Reading a nanobody's grip on a blue copper protein, one residue at a time

The target is a blue (type 1) copper domain-containing protein from Sphingomonadales.

Target sequence: MADAQVVEVELSNFDFTPSTIRLDADKAYALHIVNTASGGHDFTAPEFFAASRVAPEDVASVRDGQVELGGGQTATIHLVPSAGTFSLICTHTGHALLGMKGTIVVS

Starting nanobody, with both chains numbered straight through from the first residue shown: QVQLVESGGGLVQAGGSLRLSCAASGITVSETEMAWYRQDPGKQRALVARISLAGFIAYDDSVKGRFTISRDNAKNTVHLQMNSLKPEDTAVYYCNALIIRTSKDYWGQGTQVTVSS

In silico complex, binder last:
Amino acid sequence: MADAQVVEVELSNFDFTPSTIRLDADKAYALHIVNTASGGHDFTAPEFFAASRVAPEDVASVRDGQVELGGGQTATIHLVPSAGTFSLICTHTGHALLGMKGTIVVS
Amino acid sequence: QVQLVESGGGLVQAGGSLRLSCAASGITVSETEMAWYRQDPGKQRALVARISLAGFIAYDDSVKGRFTISRDNAKNTVHLQMNSLKPEDTAVYYCNALIIRTSKDYWGQGTQVTVSS
């Protein structure tokens, strides 16, 4: 994973940026998730993570297909994704309703 | 050999300003997540400001609107502009660099900021 391409995603009130994350199938990535808000957010994409080979050292950070981050926190998930189109949401109460949704497109 | 060297700390009266600098060697700041942390005696280091590779910026609520983090890629340096300083801003400030690809952290030696009332 040392040669992984870095992809950054911002969690804010109430967006993922970018809202469509585009990756190449079978390529190694370092998915760096940054919460710039002062409140908690999560990066929830259980089908995406299940279809990805997640580096063993990062598996603990992805609980049930979810990365939870307190305000100002970050996480890096090293993975190789498989082709598909996957839903991304924040599961904090009301956040998806306020528009905190995205899509991960792996081709 | 990665090295981070902080400068710009010192003693300042409340309401004043300081500009902290972190000169990096062995890494490229434009390819690295950079942050400033503070440490009070007997406490863990706490995030003050962070700037990601893509330029996403996070601030602790206590400094929002008063402090500004920035990169100077030409000088391979990160800055923290500290305005409207308060006595509670008194701490040792540390520069942090995270190489995202490897998840490896580096820390500077710290610079003392003291704000007198």

The structures and the binding outcomes here are all computed from models, not measured, so read every effect on binding as a prediction.

Ser52 sits in the nanobody's second binding loop (CDR2), where its side chain hydrogen-bonds to Glu8 of the target. For predicted binding to the target, is the mutant with aspartate in place of Ser52 an upgrade or a downgrade? A downgrade, and a large one, so the starting design remains the current lead. The model no longer settles on a dependable placement for the complex. Aspartate and Glu8 are both negatively charged, and repulsion between them is the likely reason.

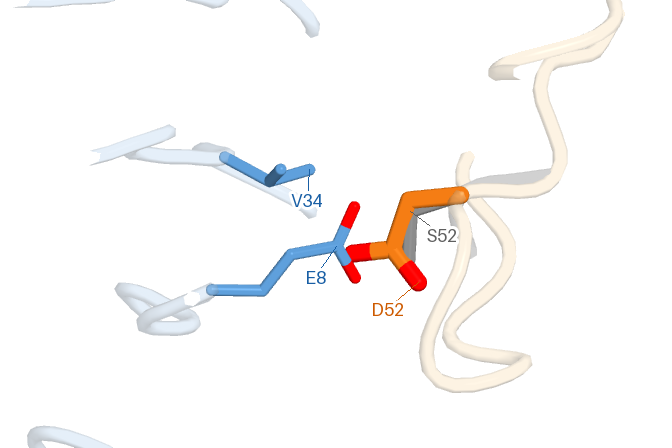
Aspartate in place of the nanobody's Ser52, laid onto the starting design's pose, with the old side chain gray, the new one orange, and the target's Glu8 and Val34 blue. Throughout, dashed lines are the polar contacts of just the one model drawn; only those that persist from model to model count as bonds in the text.

Phe56, also in CDR2, lays its ring against four target residues: Glu8, Val9, Glu10 and Thr17. Is predicted binding lost with valine in place of Phe56? Yes, it declines sharply, and Phe56 stays. Here too the model gives no trustworthy arrangement of the two proteins. Valine is much smaller and has no aromatic ring, so it probably cannot cover the surface that phenylalanine does.

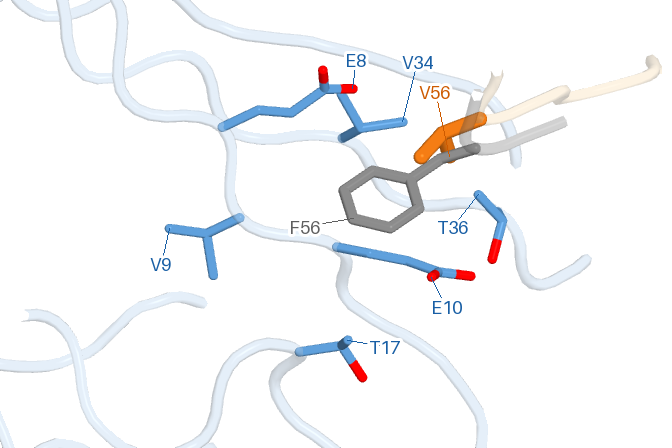
Valine in place of the nanobody's Phe56, with the target's Glu8, Val9, Glu10, Thr17, Val34 and Thr36.

Leu53 of the nanobody does two jobs. Its side chain rests on the target's Val6, while its backbone hydrogen-bonds to Glu8. May I ask you to tell me whether the mutant with alanine in place of Leu53 is predicted to bind the target less or more avidly than the current lead? Less avidly, by a clear margin, so leucine is kept. The backbone bond to Glu8 survives, but the contact with Val6 is gone. Alanine is probably too short to restore that greasy contact.

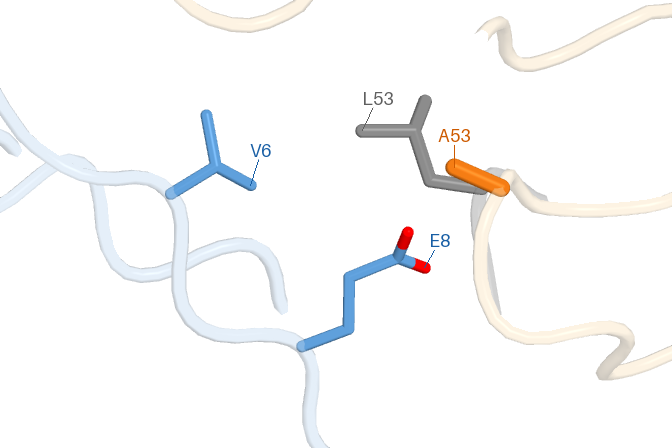
Alanine in place of the nanobody's Leu53, with the target's Val6 and Glu8.

Arg101 belongs to the third binding loop (CDR3). Its side chain lies against the target's Ala2 and Asp3 and hydrogen-bonds to the backbone of Ala4, while its own backbone bonds to His78. Would the mutant with tyrosine in place of Arg101 be expected to bind the target better or worse than the current lead? Worse, plainly so, and arginine stays for now. Only the backbone bond to His78 remains. Tyrosine's bulky ring finds no steady contact of its own in the model, so it seems to offer nothing in return for what is given up.

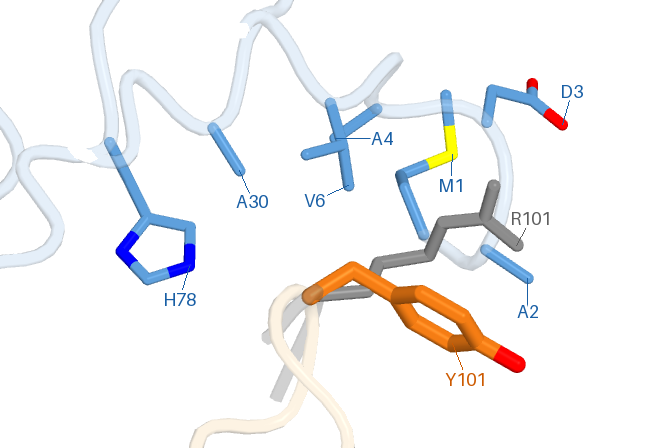
Tyrosine in place of the nanobody's Arg101, with the target's Met1, Ala2, Asp3, Ala4, Val6, Ala30 and His78.

Ile57 sits in CDR2 at the rim of the interface, just grazing the target's Thr36. Does serine in place of Ile57 make this nanobody a weaker predicted binder? Yes, clearly weaker, and the replacement is dropped. Serine grazes Thr36 in the same way, but two neighbors, Ala54 and Phe56, lose their side-chain contacts with the target's Glu8. The effect may therefore be indirect, with small, polar serine supporting the loop less well than isoleucine, though the contacts alone cannot settle that.

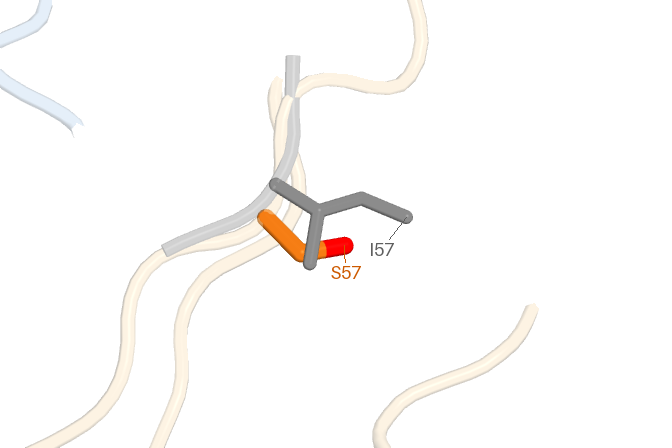
Serine in place of the nanobody's Ile57, where no target residue is close enough to be drawn.

Ile100, in CDR3, nestles against the target's Val6 and His32. In the models, is the mutant with tyrosine in place of Ile100 an upgrade or a downgrade for binding? A downgrade, and a severe one, so isoleucine stays. The model finds no reliable placement for this complex. Tyrosine is larger than isoleucine and carries a polar hydroxyl, so it may simply not fit the space.

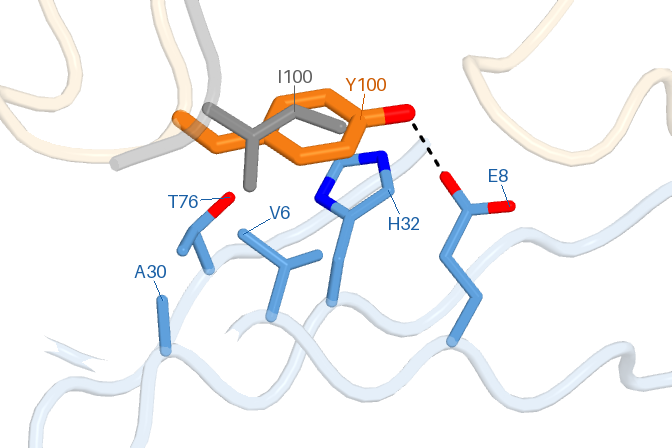
Tyrosine in place of the nanobody's Ile100, with the target's Val6, Glu8, Ala30, His32 and Thr76.

Ala58, toward the end of CDR2, makes a small contact with the target's Thr36. Is predicted binding lost with tyrosine in place of Ala58? No, it is gained, by a clear margin, and Tyr58 is carried forward in the new current lead. Tyrosine keeps the contact with Thr36 and adds one with Gly72, although Phe56 gives up its contact with Glu8. The larger aromatic side chain probably helps by covering more of the target's surface than alanine can.

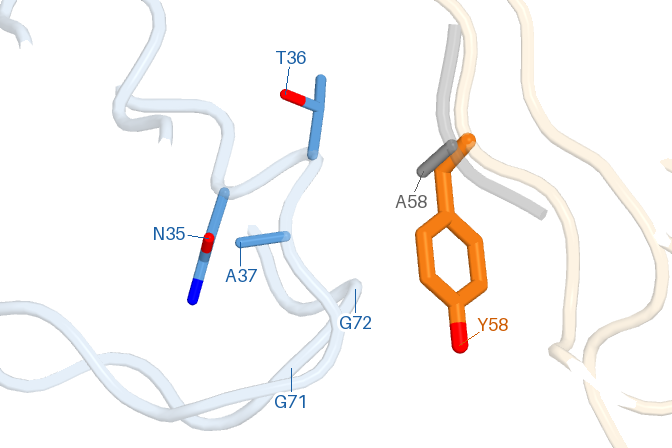
Tyrosine in place of the nanobody's Ala58, with the target's Asn35, Thr36, Ala37, Gly71 and Gly72.

Back at Ile57, which still only grazes the target's Thr36, the neighbor is now Tyr58. May I ask whether the mutant with tyrosine in place of Ile57 is predicted to bind less or more avidly than the current lead? Less avidly, plainly, so isoleucine remains. The new side chain meets Thr36 as lightly as the old one did, and no other contact changes. The contacts do not explain the loss.

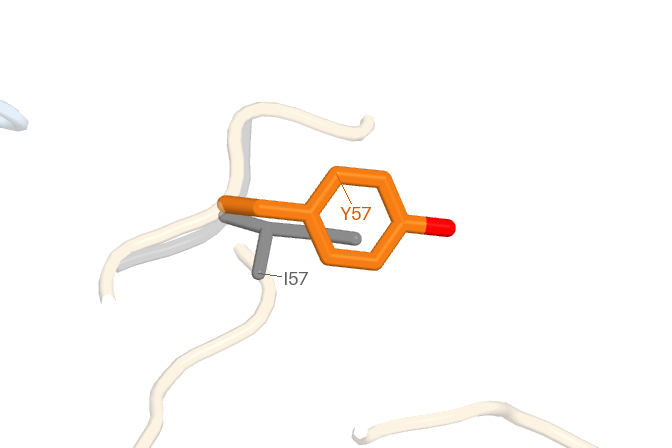
Tyrosine in place of the nanobody's Ile57, where no target residue is close enough to be drawn.

Met34 lies in the first binding loop (CDR1) and has no steady contact with the target. Would the mutant with asparagine in place of Met34 be expected to bind better or worse than the current lead? Better, by a clear margin, and Asn34 joins Tyr58 in the current lead. Asparagine does not reach the target either, so the contacts give no direct explanation. Any benefit would have to be indirect, perhaps through the way a polar residue sits within the nanobody itself.

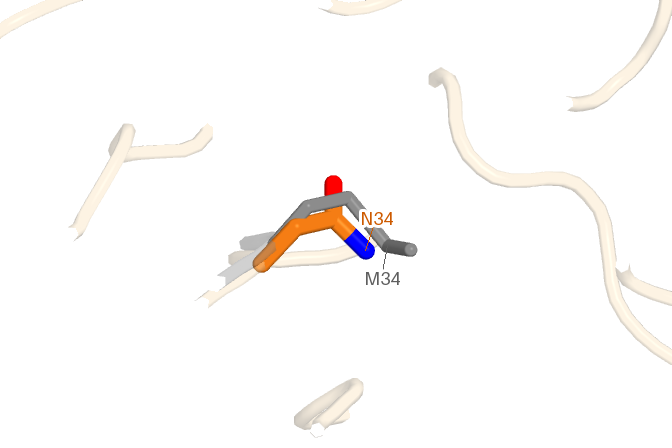
Asparagine in place of the nanobody's Met34, where no target residue is close enough to be drawn.

Ala54, in the middle of CDR2, hydrogen-bonds through its backbone to the target's Glu8. Does leucine in place of Ala54 make this nanobody a weaker predicted binder? Yes, clearly weaker, and alanine is retained. This comes despite a longer list of contacts: the backbone bond persists, Leu54 and Phe56 both now lie against Glu8, and Ser52 meets Val34. One plausible reason is that a bulky, greasy side chain is a poor partner for a charged glutamate.

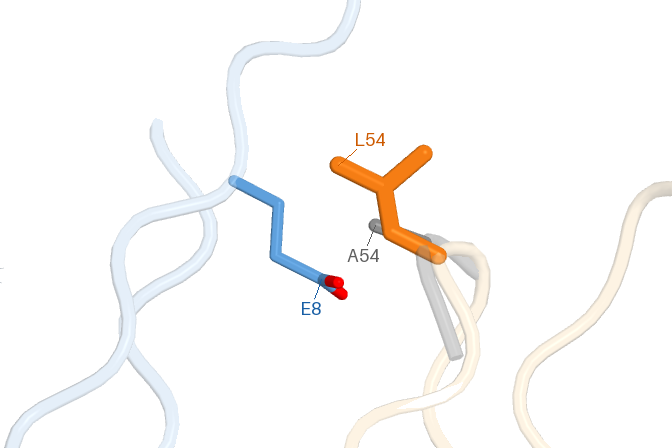
Leucine in place of the nanobody's Ala54, with the target's Glu8.

Ile100 still rests on the target's Val6 and His32. For predicted binding, is the mutant with serine in place of Ile100 an upgrade or a downgrade? A downgrade, again a large one, so isoleucine holds its place. Serine still touches His32 but loses Val6, and a new contact between Ser52 and Val34 does not make up for it. Serine is small and polar, so it probably cannot replace the greasy contact isoleucine makes with Val6.

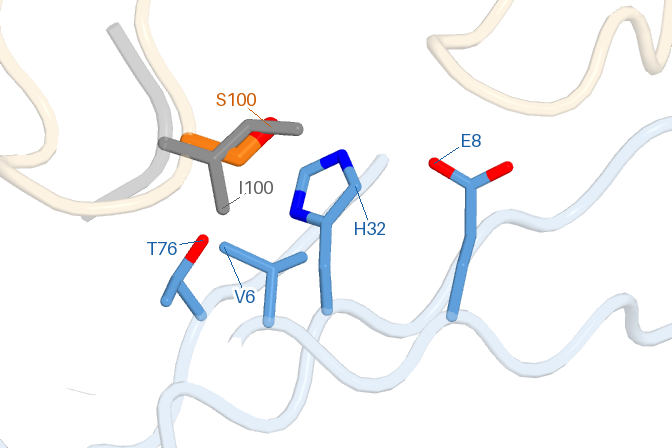
Serine in place of the nanobody's Ile100, with the target's Val6, Glu8, His32 and Thr76.

At Ser52, the hydrogen bond to the target's Glu8 is still in place. Is predicted binding lost with glycine in place of Ser52? Yes, it declines clearly, and serine stays. Only a faint touch on Glu8 is left, even though Phe56 picks up contacts with Glu8 and Val34. Glycine has no side chain with which to make the hydrogen bond, which is the likely reason.

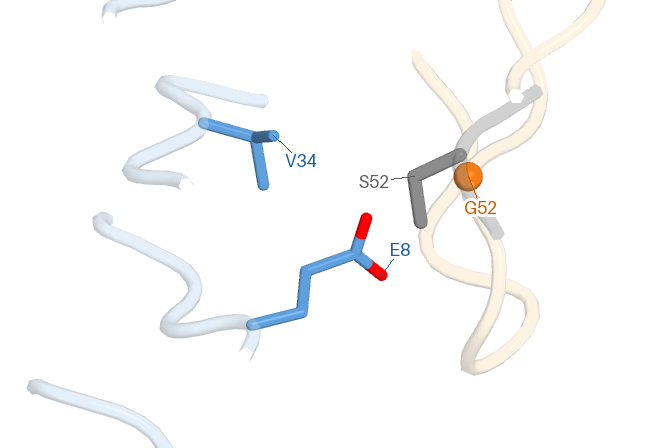
Glycine in place of the nanobody's Ser52, with the target's Glu8 and Val34.

Arg101 now lies against the target's Ala2 and Ala4, with its side chain hydrogen-bonded to the backbone of Ala4 and its own backbone bonded to His78. May I ask whether the mutant with glutamate in place of Arg101 is predicted to bind less or more avidly than the current lead? More avidly, by a clear margin, so Glu101 is carried forward alongside Asn34 and Tyr58. Glutamate gives up the contacts with Ala2 and Ala4, meets Val6 instead, and keeps the backbone bond to His78. Those changes do not clearly explain the gain. Losing arginine's positive charge cannot be the whole story, since tyrosine also removed it and fared worse.

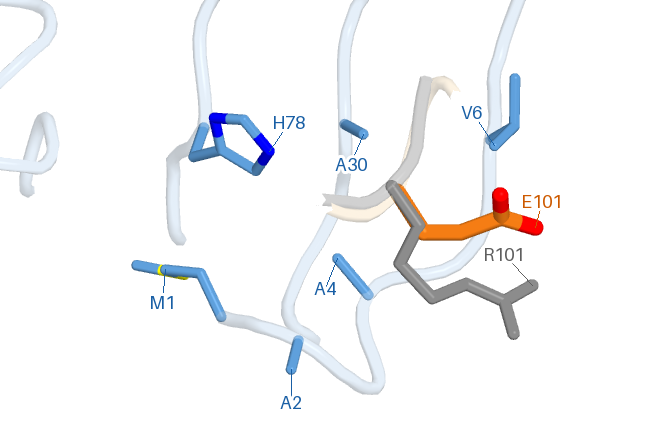
Glutamate in place of the nanobody's Arg101, with the target's Met1, Ala2, Ala4, Val6, Ala30 and His78.

In this lead Ser52 touches the target's Val34 as well as hydrogen-bonding to Glu8. Would the mutant with proline in place of Ser52 be expected to bind better or worse than the current lead? Much worse, so serine stays. The model offers no dependable placement. Proline's side chain has no polar group to hydrogen-bond with Glu8, and its rigid ring may also disturb the loop.

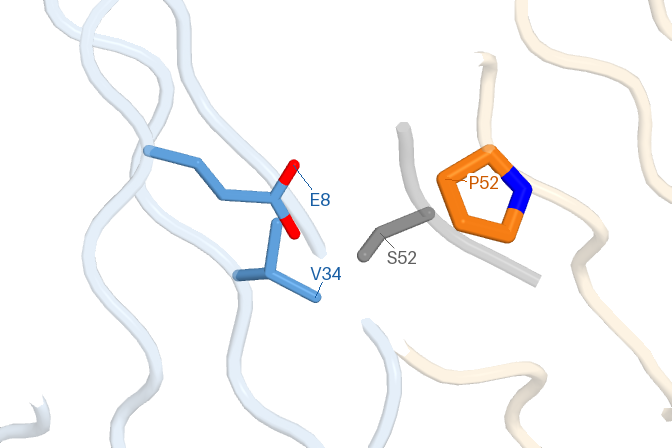
Proline in place of the nanobody's Ser52, with the target's Glu8 and Val34.

Lysine would bring a positive charge to the same spot, facing the negative Glu8 that Ser52 bonds to, beside Val34. Does lysine in place of Ser52 make this nanobody a weaker predicted binder? Yes, far weaker, and it is not kept. Once more the model cannot place the partners with any confidence. Opposite charge alone evidently does not rescue the position in the models, and lysine's length may be the obstacle where small serine fits.

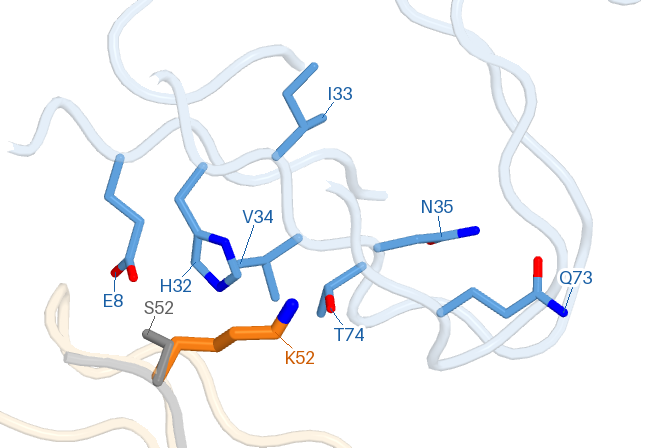
Lysine in place of the nanobody's Ser52, laid onto the current lead's pose, with the target's Glu8, His32, Ile33, Val34, Asn35, Gln73 and Thr74.

Glycine was tried here before Glu101 was present, and Ser52 now holds both Glu8 and Val34 of the target. With the lead changed, is glycine in place of Ser52 a predicted upgrade or a downgrade? A downgrade, and this time a large one, so Ser52 remains. Glycine just brushes Glu8. Phe56 gains contacts with Glu8 and Val34, but Tyr58 loses one with Gly71. As before, the missing side-chain hydrogen bond is the likeliest cause.

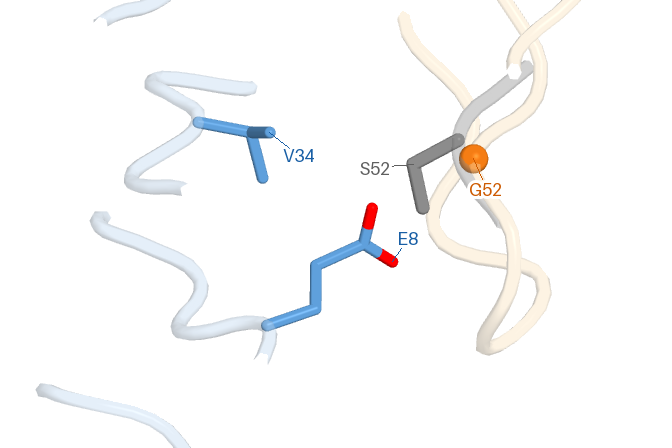
Glycine in place of the nanobody's Ser52 in the lead that carries Glu101, with the target's Glu8 and Val34.

Arginine is another long, positively charged candidate for the place where Ser52 bonds to the target's Glu8 and touches Val34. Is predicted binding lost with arginine in place of Ser52? Yes, it drops steeply, and serine is kept. No trustworthy pose emerges. As with lysine, the side chain is probably too large for a site that suits serine, whatever its charge might offer.

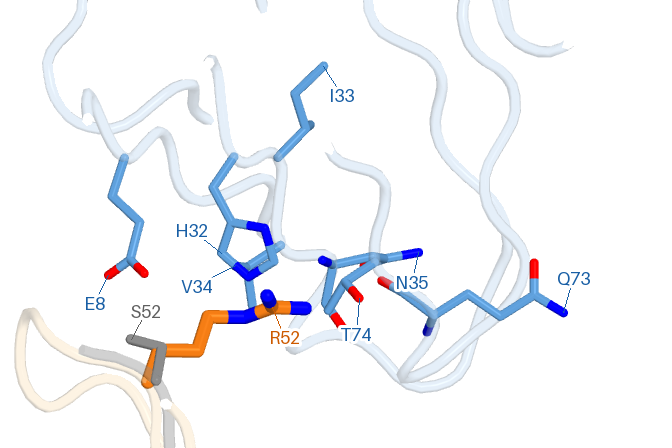
Arginine in place of the nanobody's Ser52, laid onto the current lead's pose, with the target's Glu8, His32, Ile33, Val34, Asn35, Gln73 and Thr74.

Glu101 touches the target's Val6 and bonds through its backbone to His78. May I ask whether the mutant with asparagine in place of Glu101 is predicted to bind less or more avidly than the current lead? About equally avidly, so Glu101 stays and asparagine is not carried forward. Asparagine's side chain hydrogen-bonds to the backbone of Ala2 and lies against that residue, the contact with Val6 goes, and the backbone bond to His78 holds. One set of contacts seems to be traded for another of similar worth.

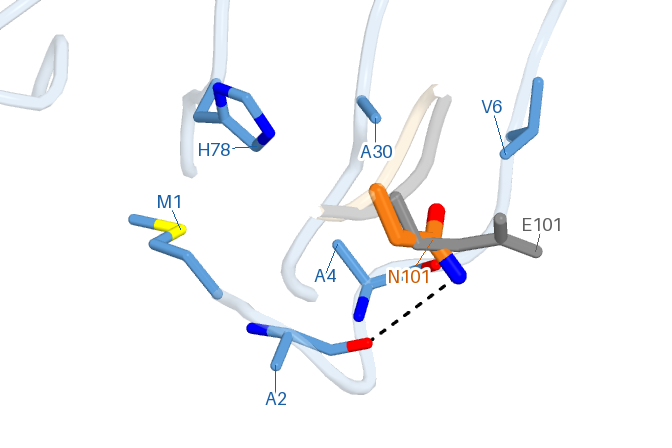
Asparagine in place of the nanobody's Glu101, with the target's Met1, Ala2, Ala4, Val6, Ala30 and His78.

The overall best is therefore the lead carrying Asn34, Tyr58 and Glu101, predicted to bind far better than the starting design, with a confidently modeled interface.

Final nanobody: QVQLVESGGGLVQAGGSLRLSCAASGITVSETENAWYRQDPGKQRALVARISLAGFIYYDDSVKGRFTISRDNAKNTVHLQMNSLKPEDTAVYYCNALIIETSKDYWGQGTQVTVSS

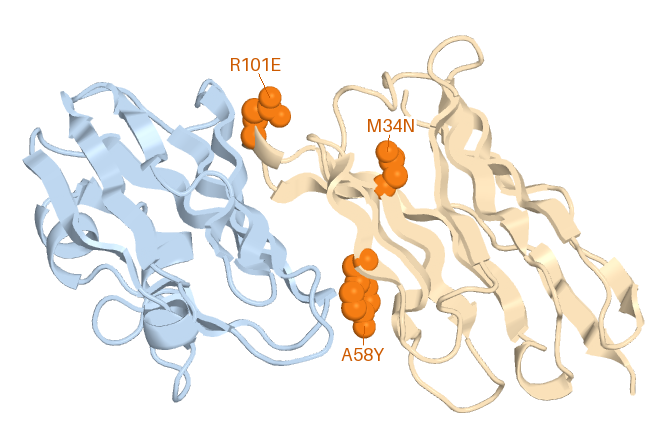
The whole final complex, with the target pale blue, the nanobody pale orange, and the side chains that differ from the start shown as orange spheres.

What does this target want from a binder? Above all, the predictions favor a close match around its Glu8. At position 52 of the nanobody they favor serine, small and able to hydrogen-bond. Aspartate, glycine, proline, lysine and arginine all do worse there, so neither a matching charge nor an opposite one, neither extra length nor a missing side chain, is a good bet. Next door, position 54 appears to prefer small alanine to leucine, even though leucine adds contacts.

The greasy contacts need the right size. Leucine at 53 and isoleucine at 100 both meet the target's Val6. Shortening the first to alanine costs predicted binding, and replacing the second with either larger tyrosine or smaller, polar serine costs a great deal. Phenylalanine at 56 is favored over valine, in keeping with a broad aromatic side chain spread over Glu10 and Thr17.

At the edge, tyrosine at 58 is favored over alanine and reaches Thr36, Gly71 and Gly72 of the target in the final model. That does not make tyrosine welcome everywhere: it does worse at 57, 100 and 101. Position 57 favors isoleucine over both serine and tyrosine, for reasons the contacts leave open.

Position 101 is more forgiving. Glutamate is favored over arginine, and asparagine does about as well as glutamate, so a negative charge does not appear essential. The backbone bond to His78 persists with every residue tried there, so it cannot account for the differences. Asparagine at 34 is favored over methionine without touching the target, a reminder that a useful change need not lie at the contact surface.

Some contacts in the final model were never tested by replacement. Arg50 bonds to the backbone of the target's Gly72, Glu33 bonds to His32 despite sitting near the like-charged Glu8, and Asp61 and Lys64 both bond to Ser38. They look useful, but how much they matter is still unknown.